# Fitting an antibody to the immunity protein CdiI

The site on CdiI, an immunity protein from Burkholderia pseudomallei, posed a mixed chemical problem: hydrophobic side chains lay among charged groups and exposed backbone. An antibody Fv had to cover the nonpolar surface while compensating the polar groups for the water they lost.

Target sequence: MNIDLQRRYDSSDDFFSLGGSVVMKLSADAAIAVCERAGQHGLVVARIEGGIWHFPGFEARLDCIWDGIDPPVDVGVAEQNNLAAAEFVRSESQEHDVFVVTAPEITGW

Starting antibody: VH: EVQLVQSGAEVKKPGESLKISCKGSGYKFAILWTGWVRQMPGKGLEWMGIIYPALDVIRYSPSFQGQVTISADKSISTAYLQWSSLKASDTAMYYCARVYKYEGYEILILYWGQGTLVTVSS VL: QSVLTQPPSVSGAPGQRVTISCTGSSSNIGAGYDVHWYQQLPGTAPKLLIYGNNNRPSGVPDRFSGSKSGTSASLAITGLQSEDEADYYCQSSDSSLNTVVFGGGTKLTVL

Backbone model:
């Protein structure tokens, strides 16, 4: 319920405990951890939107968007997909410092 | 700098096979979607399909299903469009593109290659 | 025949405003799908001009703008310049056809 829309979060734990999908702004390190841990939470990363953090908001960058495989998917496909999502954030982290992750359940929206 | 560089123009006869290429650079080719668009001479743009190289997921526009083969070699960051038997009606400019795939069949075409002109005539 | 309907041509004098319409149906634009616009200068590949109905990518002048209402979209170009002479394509998606759809293209002539 209480995601702070003016905050960039540094912890993937907050993402999972607060339901951060679609709305939570994450640091690069937090977003990477979210992608890598999503599978064990039964999630598949469908989209990443990144940009430049300008407290209290962010400049979304058209060149920093990633799309994955839509659910339903099996666990193996979700794991491969989520690792690709993490690699995308890693590759973008030199130029972009905020990421929004959309991570639906593996079974469906 | 994002670039998509396509193979050179082709002149072919009906019945011949052809494989044209599209090399992506300046981005992580293997984990991003590549699309193909046809433009027949003097005509508009037609969507052909997309590929996600990392998982070899391919989705064709219904009108192109079974007409062409889309493939990729992620080790050299290259996508391919291939015909087993060309027809004169395949004469067109073919563009590859870096695309964003939304849920379902929504597509945003972000960066375009320079195009490959394919001419099929006897 | 294109799924999305555009006028085949439009024209305007330098400095003027022109609009290019993109008419769809309830299975594409009317279903809420975004509209994107591409500019194709003579002899070149298309280039993204407007995305998500009304957003300009970096490097596109603010005299280009887009809008969407109902089953239709519109591209507006103000302060018309000779370098705007090109073909313009709208693009959306269609739930009945399960694919990406384009307009037939509009040739803009600067008088």
């Amino acid at each position: 319920m209480n995601i702070d829309l003016q905050r960039r979060y540094d912890s993937s734990d907050d993402f999972f405990s607060l339901g951060g999908s679609v709305v939570m702004k994450l640091s690069a390190d937090a977003a990477i951890a979210v992608c890598e841990r999503a599978g064990q939470h039964g999630l598949v990363v469908a989209r990443i939107e990144g940009g430049i953090w300008h407290f209290p908001g962010f400049e979304a960058r058209l060149d920093c968007i990633w799309d994955g495989i839509d659910p339903p998917v099996d666990v193996g496909v979700a794991e491969q997909n989520n690792l690709a999502a993490a690699e995308f954030v890693r590759s973008e982290s030199q130029e972009h410092d905020v990421f929004v992750v959309t991570a639906p359940e593996i079974t469906g929206w | 700098e994002v670039q998509l560089v396509q193979s050179g123009a082709e002149v072919k006869k009906p019945g011949e096979s052809l494989k044209i290429s599209c090399k992506g650079s300046g981005y992580k080719f293997a984990i991003l979607w590549t699309g193909w668009v046809r433009q027949m001479p003097g005509k508009g743009l037609e969507w052909m399909g997309i590929i996600y190289p990392a998982l070899d997921v391919i989705r064709y526009s219904p009108s192109f299903q079974g007409q062409v083969t889309i493939s990729a070699d992620k080790s050299i960051s290259t996508a391919y469009l291939q015909w087993s038997s060309l027809k004169a009606s395949d004469t067109a400019m073919y563009y590859c593109a870096r695309v964003y795939k939304y849920e379902g069949y929504e597509i945003l075409i972000l960066y375009w290659g320079q195009g490959t002109l394919v001419t099929v005539s006897s | 025949q294109s799924v999305l309907t555009q006028p085949p041509s439009v024209s305007g004098a330098p400095g003027q405003r022109v609009t290019i319409s993109c008419t769809g149906s309830s299975s594409n634009i009317g279903a809420g799908y975004d509209v994107h616009w591409y500019q194709q200068l003579p002899g070149t590949a298309p280039k993204l001009l407007i995305y998500g109905n009304n957003n300009r990518p970096s490097g596109v002048p603010d005299r280009f703008s887009g809008s969407k209402s109902g089953t239709s979209a519109s591209l507006a170009i103000t302060g018309l310049q000779s370098e705007d002479e090109a073909d313009y394509y709208c693009q959306s998606s269609d739930s009945s056809l399960n694919t990406v759809v384009f307009g037939g293209g509009t040739k803009l002539t600067v008088l």

Residues were numbered sequentially along each chain. All structures and shifts in binding were computed predictions, and none was checked by experiment.

## 1. Heavy-chain Y52N and Y100F

The mutant carrying heavy-chain Y52N and Y100F ranked lower than the starting design. F100 still lay against target L62 and I65, but lacked the hydroxyl that had hydrogen-bonded to the L62 backbone. N52 gave up the tyrosine's contact with target I69, which heavy-chain W33 and L55 also lost. Either mutation could have been responsible.

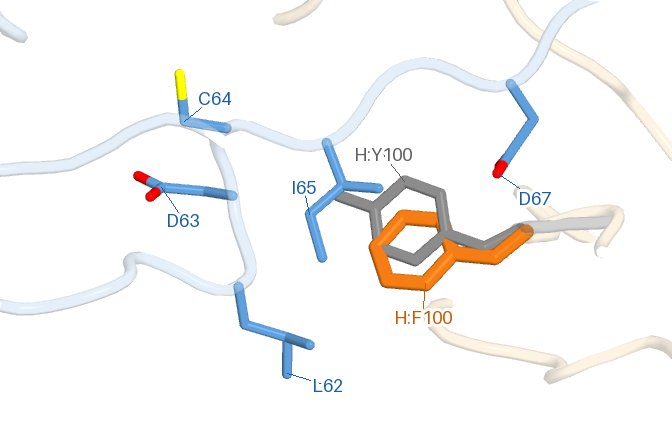
Heavy-chain Y100F is shown with the old side chain gray, the new one orange, and target residues, including L62 and I65, blue. Here and below, any dashes link polar atoms that lie close in one sampled model; only those that persist from model to model count as bonds in the text.

## 2. Heavy-chain Y100S and E103S

Heavy-chain Y100S with E103S ranked far higher and became the best design so far. S100 exchanged the tyrosine's contacts for a hydrogen bond to target D67, while position 103 remained peripheral. Heavy-chain L32, W33 and R98 gained contacts with target F88, D67 and the D63 backbone, respectively. Removing a bulky ring may have improved the fit, and removing a negative charge near target D70 may have eased repulsion.

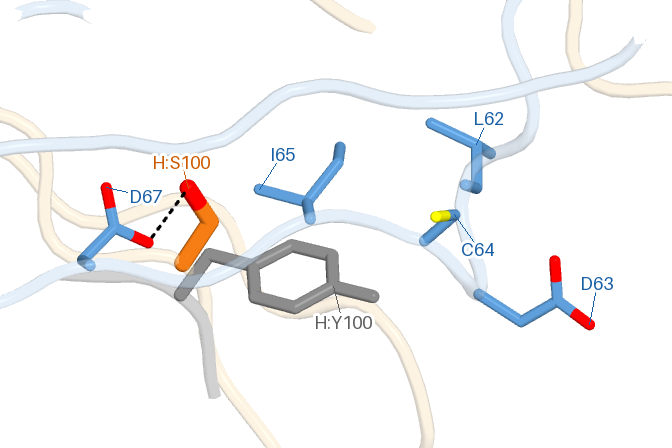
Heavy-chain Y100S is shown beside target L62, I65 and D67.

## 3. Heavy-chain W33H and light-chain P57Y

With heavy-chain W33H and light-chain P57Y, the design ranked far lower than the best so far. W33 had hydrogen-bonded to the backbone of target D67 and covered I69; the smaller histidine did neither. Light-chain position 57 touched target L62 before and after, so the missing indole seemed the likelier cause.

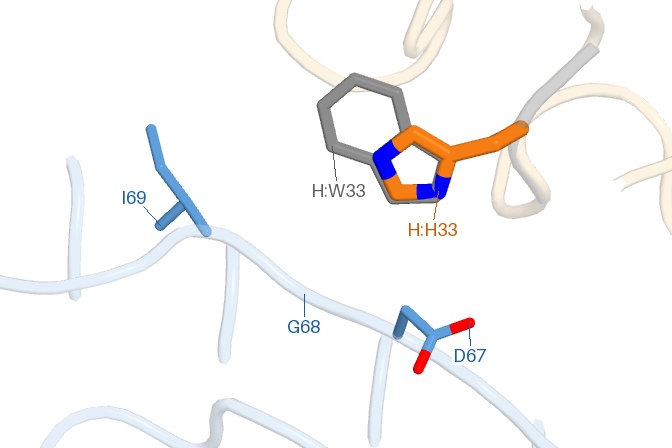
Heavy-chain W33H is shown with target D67, G68 and I69.

## 4. Heavy-chain L32Y and Y102Q

Combining heavy-chain L32Y and Y102Q lowered the ranking. Both positions kept their target partners, W66 and F88 for Y32 and R47 for Q102, so the direct contacts explained little. Elsewhere, heavy-chain I31 lost contact with target E87, and heavy-chain R98 lost its hydrogen bond.

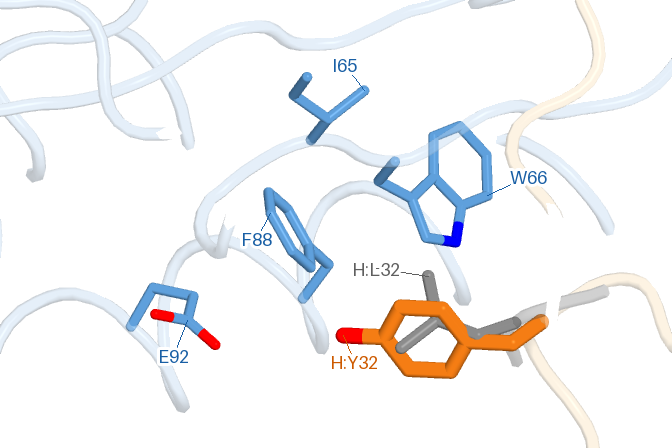
Heavy-chain L32Y appears beside target W66 and F88.

## 5. Heavy-chain I31W and W33T

The heavy-chain I31W and W33T mutant ranked far lower and could not be placed reliably on the target. I31 had nestled among target W66, A84, E87 and F88, its backbone hydrogen-bonded to W66. Tryptophan may have been too large there, while threonine probably lacked the reach of W33.

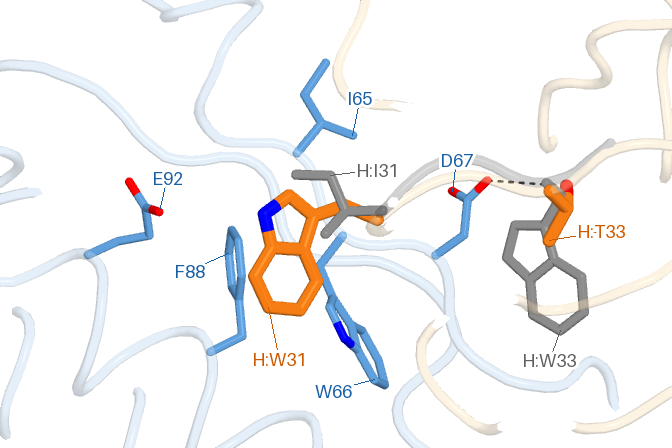
Heavy-chain I31W and W33T appear near target W66, D67 and F88, with the old binder superimposed on the new pose.

## 6. Heavy-chain L32W and K101R

Heavy-chain L32W plus K101R ranked lower. W32 added target I65 to the leucine's contacts, and R101 kept the salt bridge to target D70 while adding a hydrogen bond to the G68 backbone. However, heavy-chain W33 left target I69, and heavy-chain R98 and S100 lost their hydrogen bonds. The larger side chains may have made their contacts at their neighbors' expense.

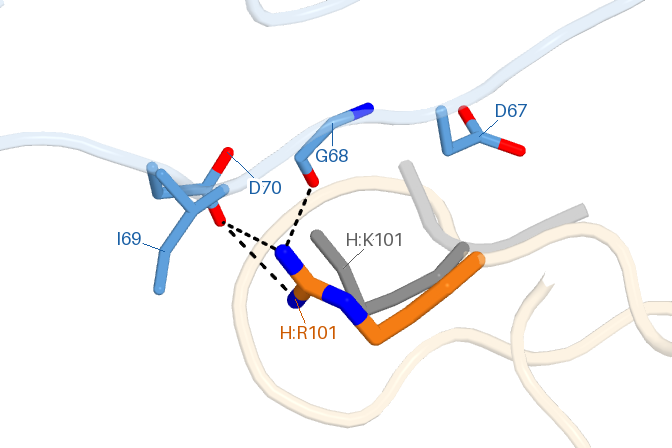
Heavy-chain K101R is drawn with target D67, G68 and D70.

## 7. Heavy-chain L32F and S100L

Introducing heavy-chain L32F and S100L gave a mutant that ranked higher, and both mutations were carried forward. F32 set an aromatic ring against target W66 and F88, where leucine had been. L100 traded the hydrogen bond to target D67 for nonpolar contact with I65. Better hydrophobic packing plausibly outweighed the polar losses, which included the heavy-chain R98 hydrogen bond.

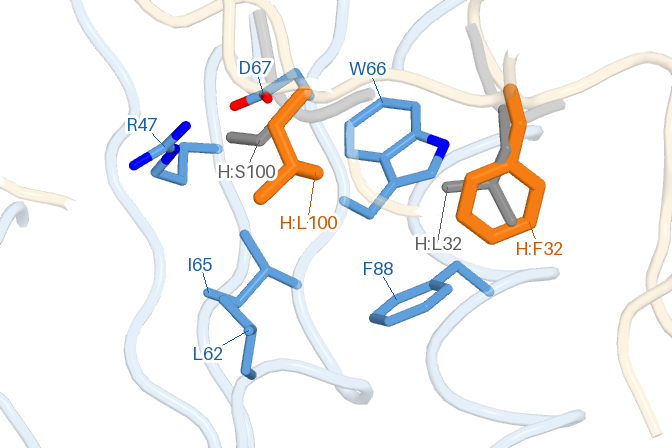
Heavy-chain L32F and S100L are shown with target I65, W66, D67 and F88.

## 8. Heavy-chain Y52Q and L100H

Against the new best design so far, heavy-chain Y52Q with L100H ranked far lower. H100 formed hydrogen bonds to target R47 and D67, but Q52 made no lasting contact, and target I69 lost the cover of heavy-chain Y52 and W33. The new bonds may not have repaid the lost packing and the cost of burying a polar ring.

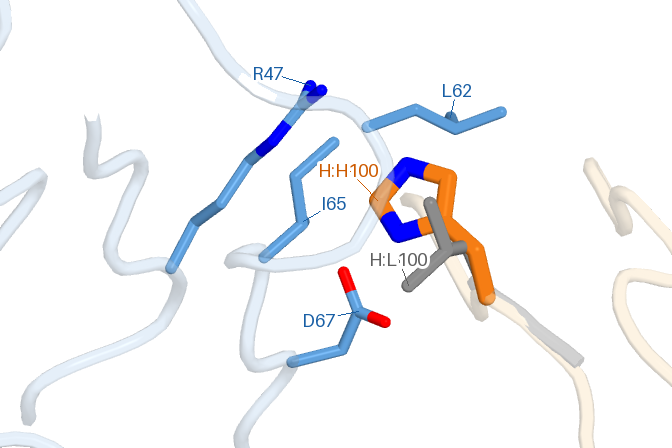
Heavy-chain L100H appears among target R47, L62, I65 and D67.

## 9. Heavy-chain T34S and K101R

The pairing of heavy-chain T34S and K101R ranked lower. Neither residue at position 34 engaged the target steadily. R101 again reached the backbone of target G68, while heavy-chain K28 and Y52 lost their hold on target E87 and I69, respectively. As in mutant 6, arginine may have unsettled the wider interface.

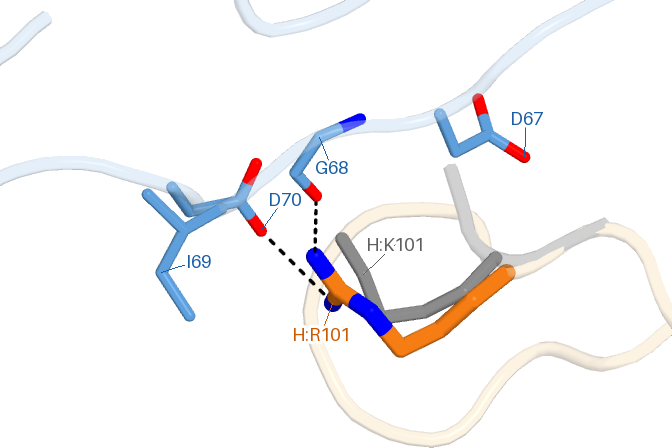
Heavy-chain K101R is shown alongside target D67 through D70.

## 10. Heavy-chain K101E and G104L

With heavy-chain K101E and G104L, the mutant ranked far lower, and its binding geometry was uncertain. Glutamate replaced the lysine that had paired with target D70, probably turning attraction into repulsion. G104 had only grazed D70, but leucine could have crowded the site or restricted the loop's shape.

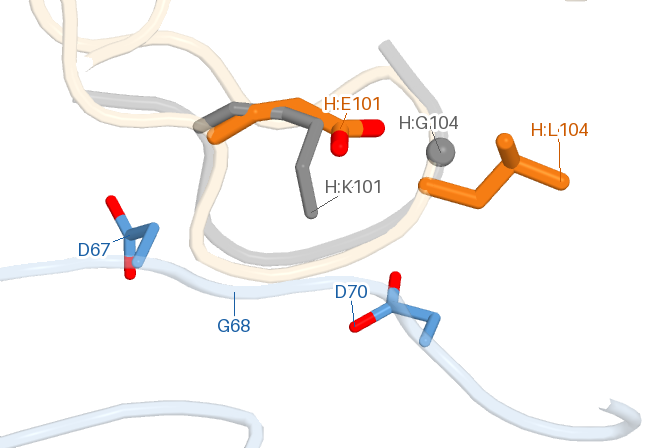
Heavy-chain K101E and G104L are drawn with target D67, G68 and D70.

## 11. Heavy-chain K28T and light-chain Y51W

Heavy-chain K28T with light-chain Y51W ranked higher and became the best design so far. T28 surrendered a salt bridge to target E87, and W51, like the tyrosine, rested on target L62. Heavy-chain Y52 shifted from target I69 to G68 and gained a hydrogen bond to N81. The contacts did not clearly explain the improvement, although exposed salt bridges often contribute little.

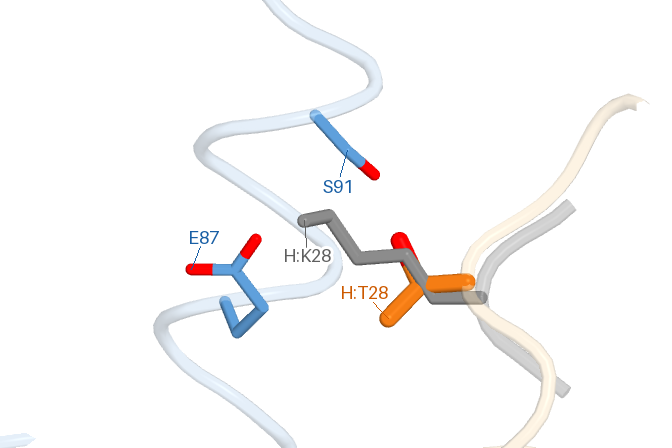
Heavy-chain K28T is shown near target E87 and S91.

## 12. Heavy-chain T34S and light-chain W51Y

Heavy-chain T34S and the light-chain reversion W51Y left the ranking about level, and neither was kept. Position 34 stayed out of the interface, and either ring at position 51 covered target L62. Unless the two effects cancelled, both mutations were nearly neutral. That pointed tentatively to heavy-chain K28T for the gain in mutant 11, and to K101R for the loss in mutant 9.

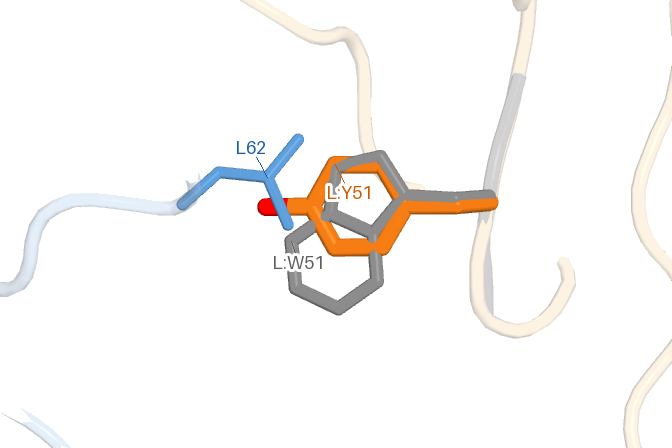
Light-chain W51Y appears beside target L62.

## 13. Heavy-chain W33T and light-chain W51P

The mutant bearing heavy-chain W33T and light-chain W51P ranked far lower. Neither new residue maintained contact with the target, whereas W33 had engaged target D67 and I69, and W51 had covered target L62. Heavy-chain Y52 and R59 now touched I69, but apparently could not make up for the two large rings.

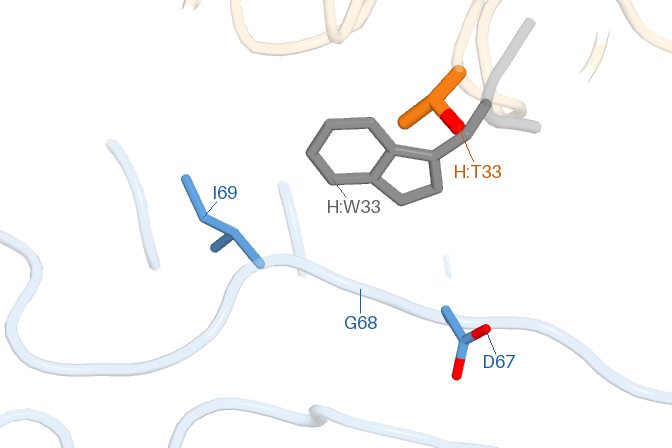
Heavy-chain W33T is drawn with target D67, G68 and I69.

## 14. Heavy-chain L55K and K101N

Together, heavy-chain L55K and K101N ranked far lower and yielded no dependable model of the complex. L55 had lain against target I69, Q80 and N81, where a charge may have been costly to bury. Neutral asparagine could not reproduce the salt bridge from K101 to target D70.

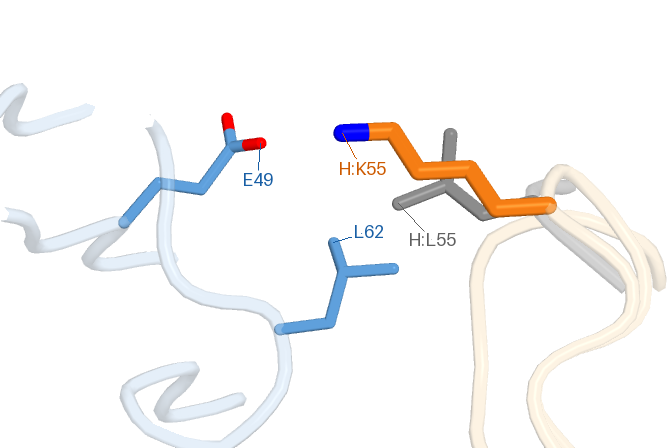
Heavy-chain L55K appears with target E49 and L62, with the old binder superimposed on the new pose.

## What the predictions favored

Mutant 11 was the best overall, ranking far higher than the start with a confidently predicted interface. It carried heavy-chain K28T, L32F, Y100L and E103S, and light-chain Y51W.

Final antibody: VH: EVQLVQSGAEVKKPGESLKISCKGSGYTFAIFWTGWVRQMPGKGLEWMGIIYPALDVIRYSPSFQGQVTISADKSISTAYLQWSSLKASDTAMYYCARVLKYSGYEILILYWGQGTLVTVSS VL: QSVLTQPPSVSGAPGQRVTISCTGSSSNIGAGYDVHWYQQLPGTAPKLLIWGNNNRPSGVPDRFSGSKSGTSASLAITGLQSEDEADYYCQSSDSSLNTVVFGGGTKLTVL

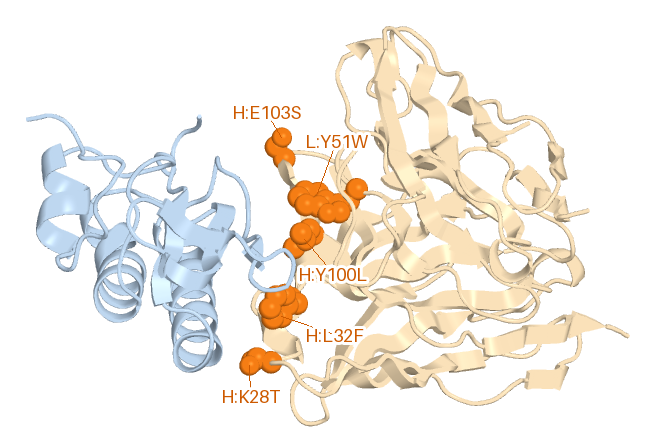
The final complex is shown with the target pale blue, the binder pale orange, and side chains that differ from the start as orange spheres.

Because mutations came in pairs, preferences at single positions remained inferences. The predictions favored hydrogen bonds along target W66 to G68, supplied by heavy-chain I31, W33 and K101 and surrounded by nonpolar packing. In the heavy chain, this meant isoleucine at 31 and phenylalanine at 32 against target W66 and F88, tryptophan at 33 and aliphatic residues at 55 and 57 over target I69, and tyrosine at 52 near target N81. Heavy-chain leucine at 100 suited target I65, and lysine at 101 complemented target D70. Either tyrosine or tryptophan at light-chain 51 served target L62, and small neutral residues sufficed at heavy-chain 28 and 103.

The heavy-chain changes to avoid were those seen in lower-ranking mutants: shrinking W33 or Y52, enlarging I31, going beyond phenylalanine in size at 32, placing a charge at 55, and replacing K101, even with arginine. Extra hydrogen bonds did not improve predicted binding when the aromatic cover of the target's G68 and I69 loop was lost with them.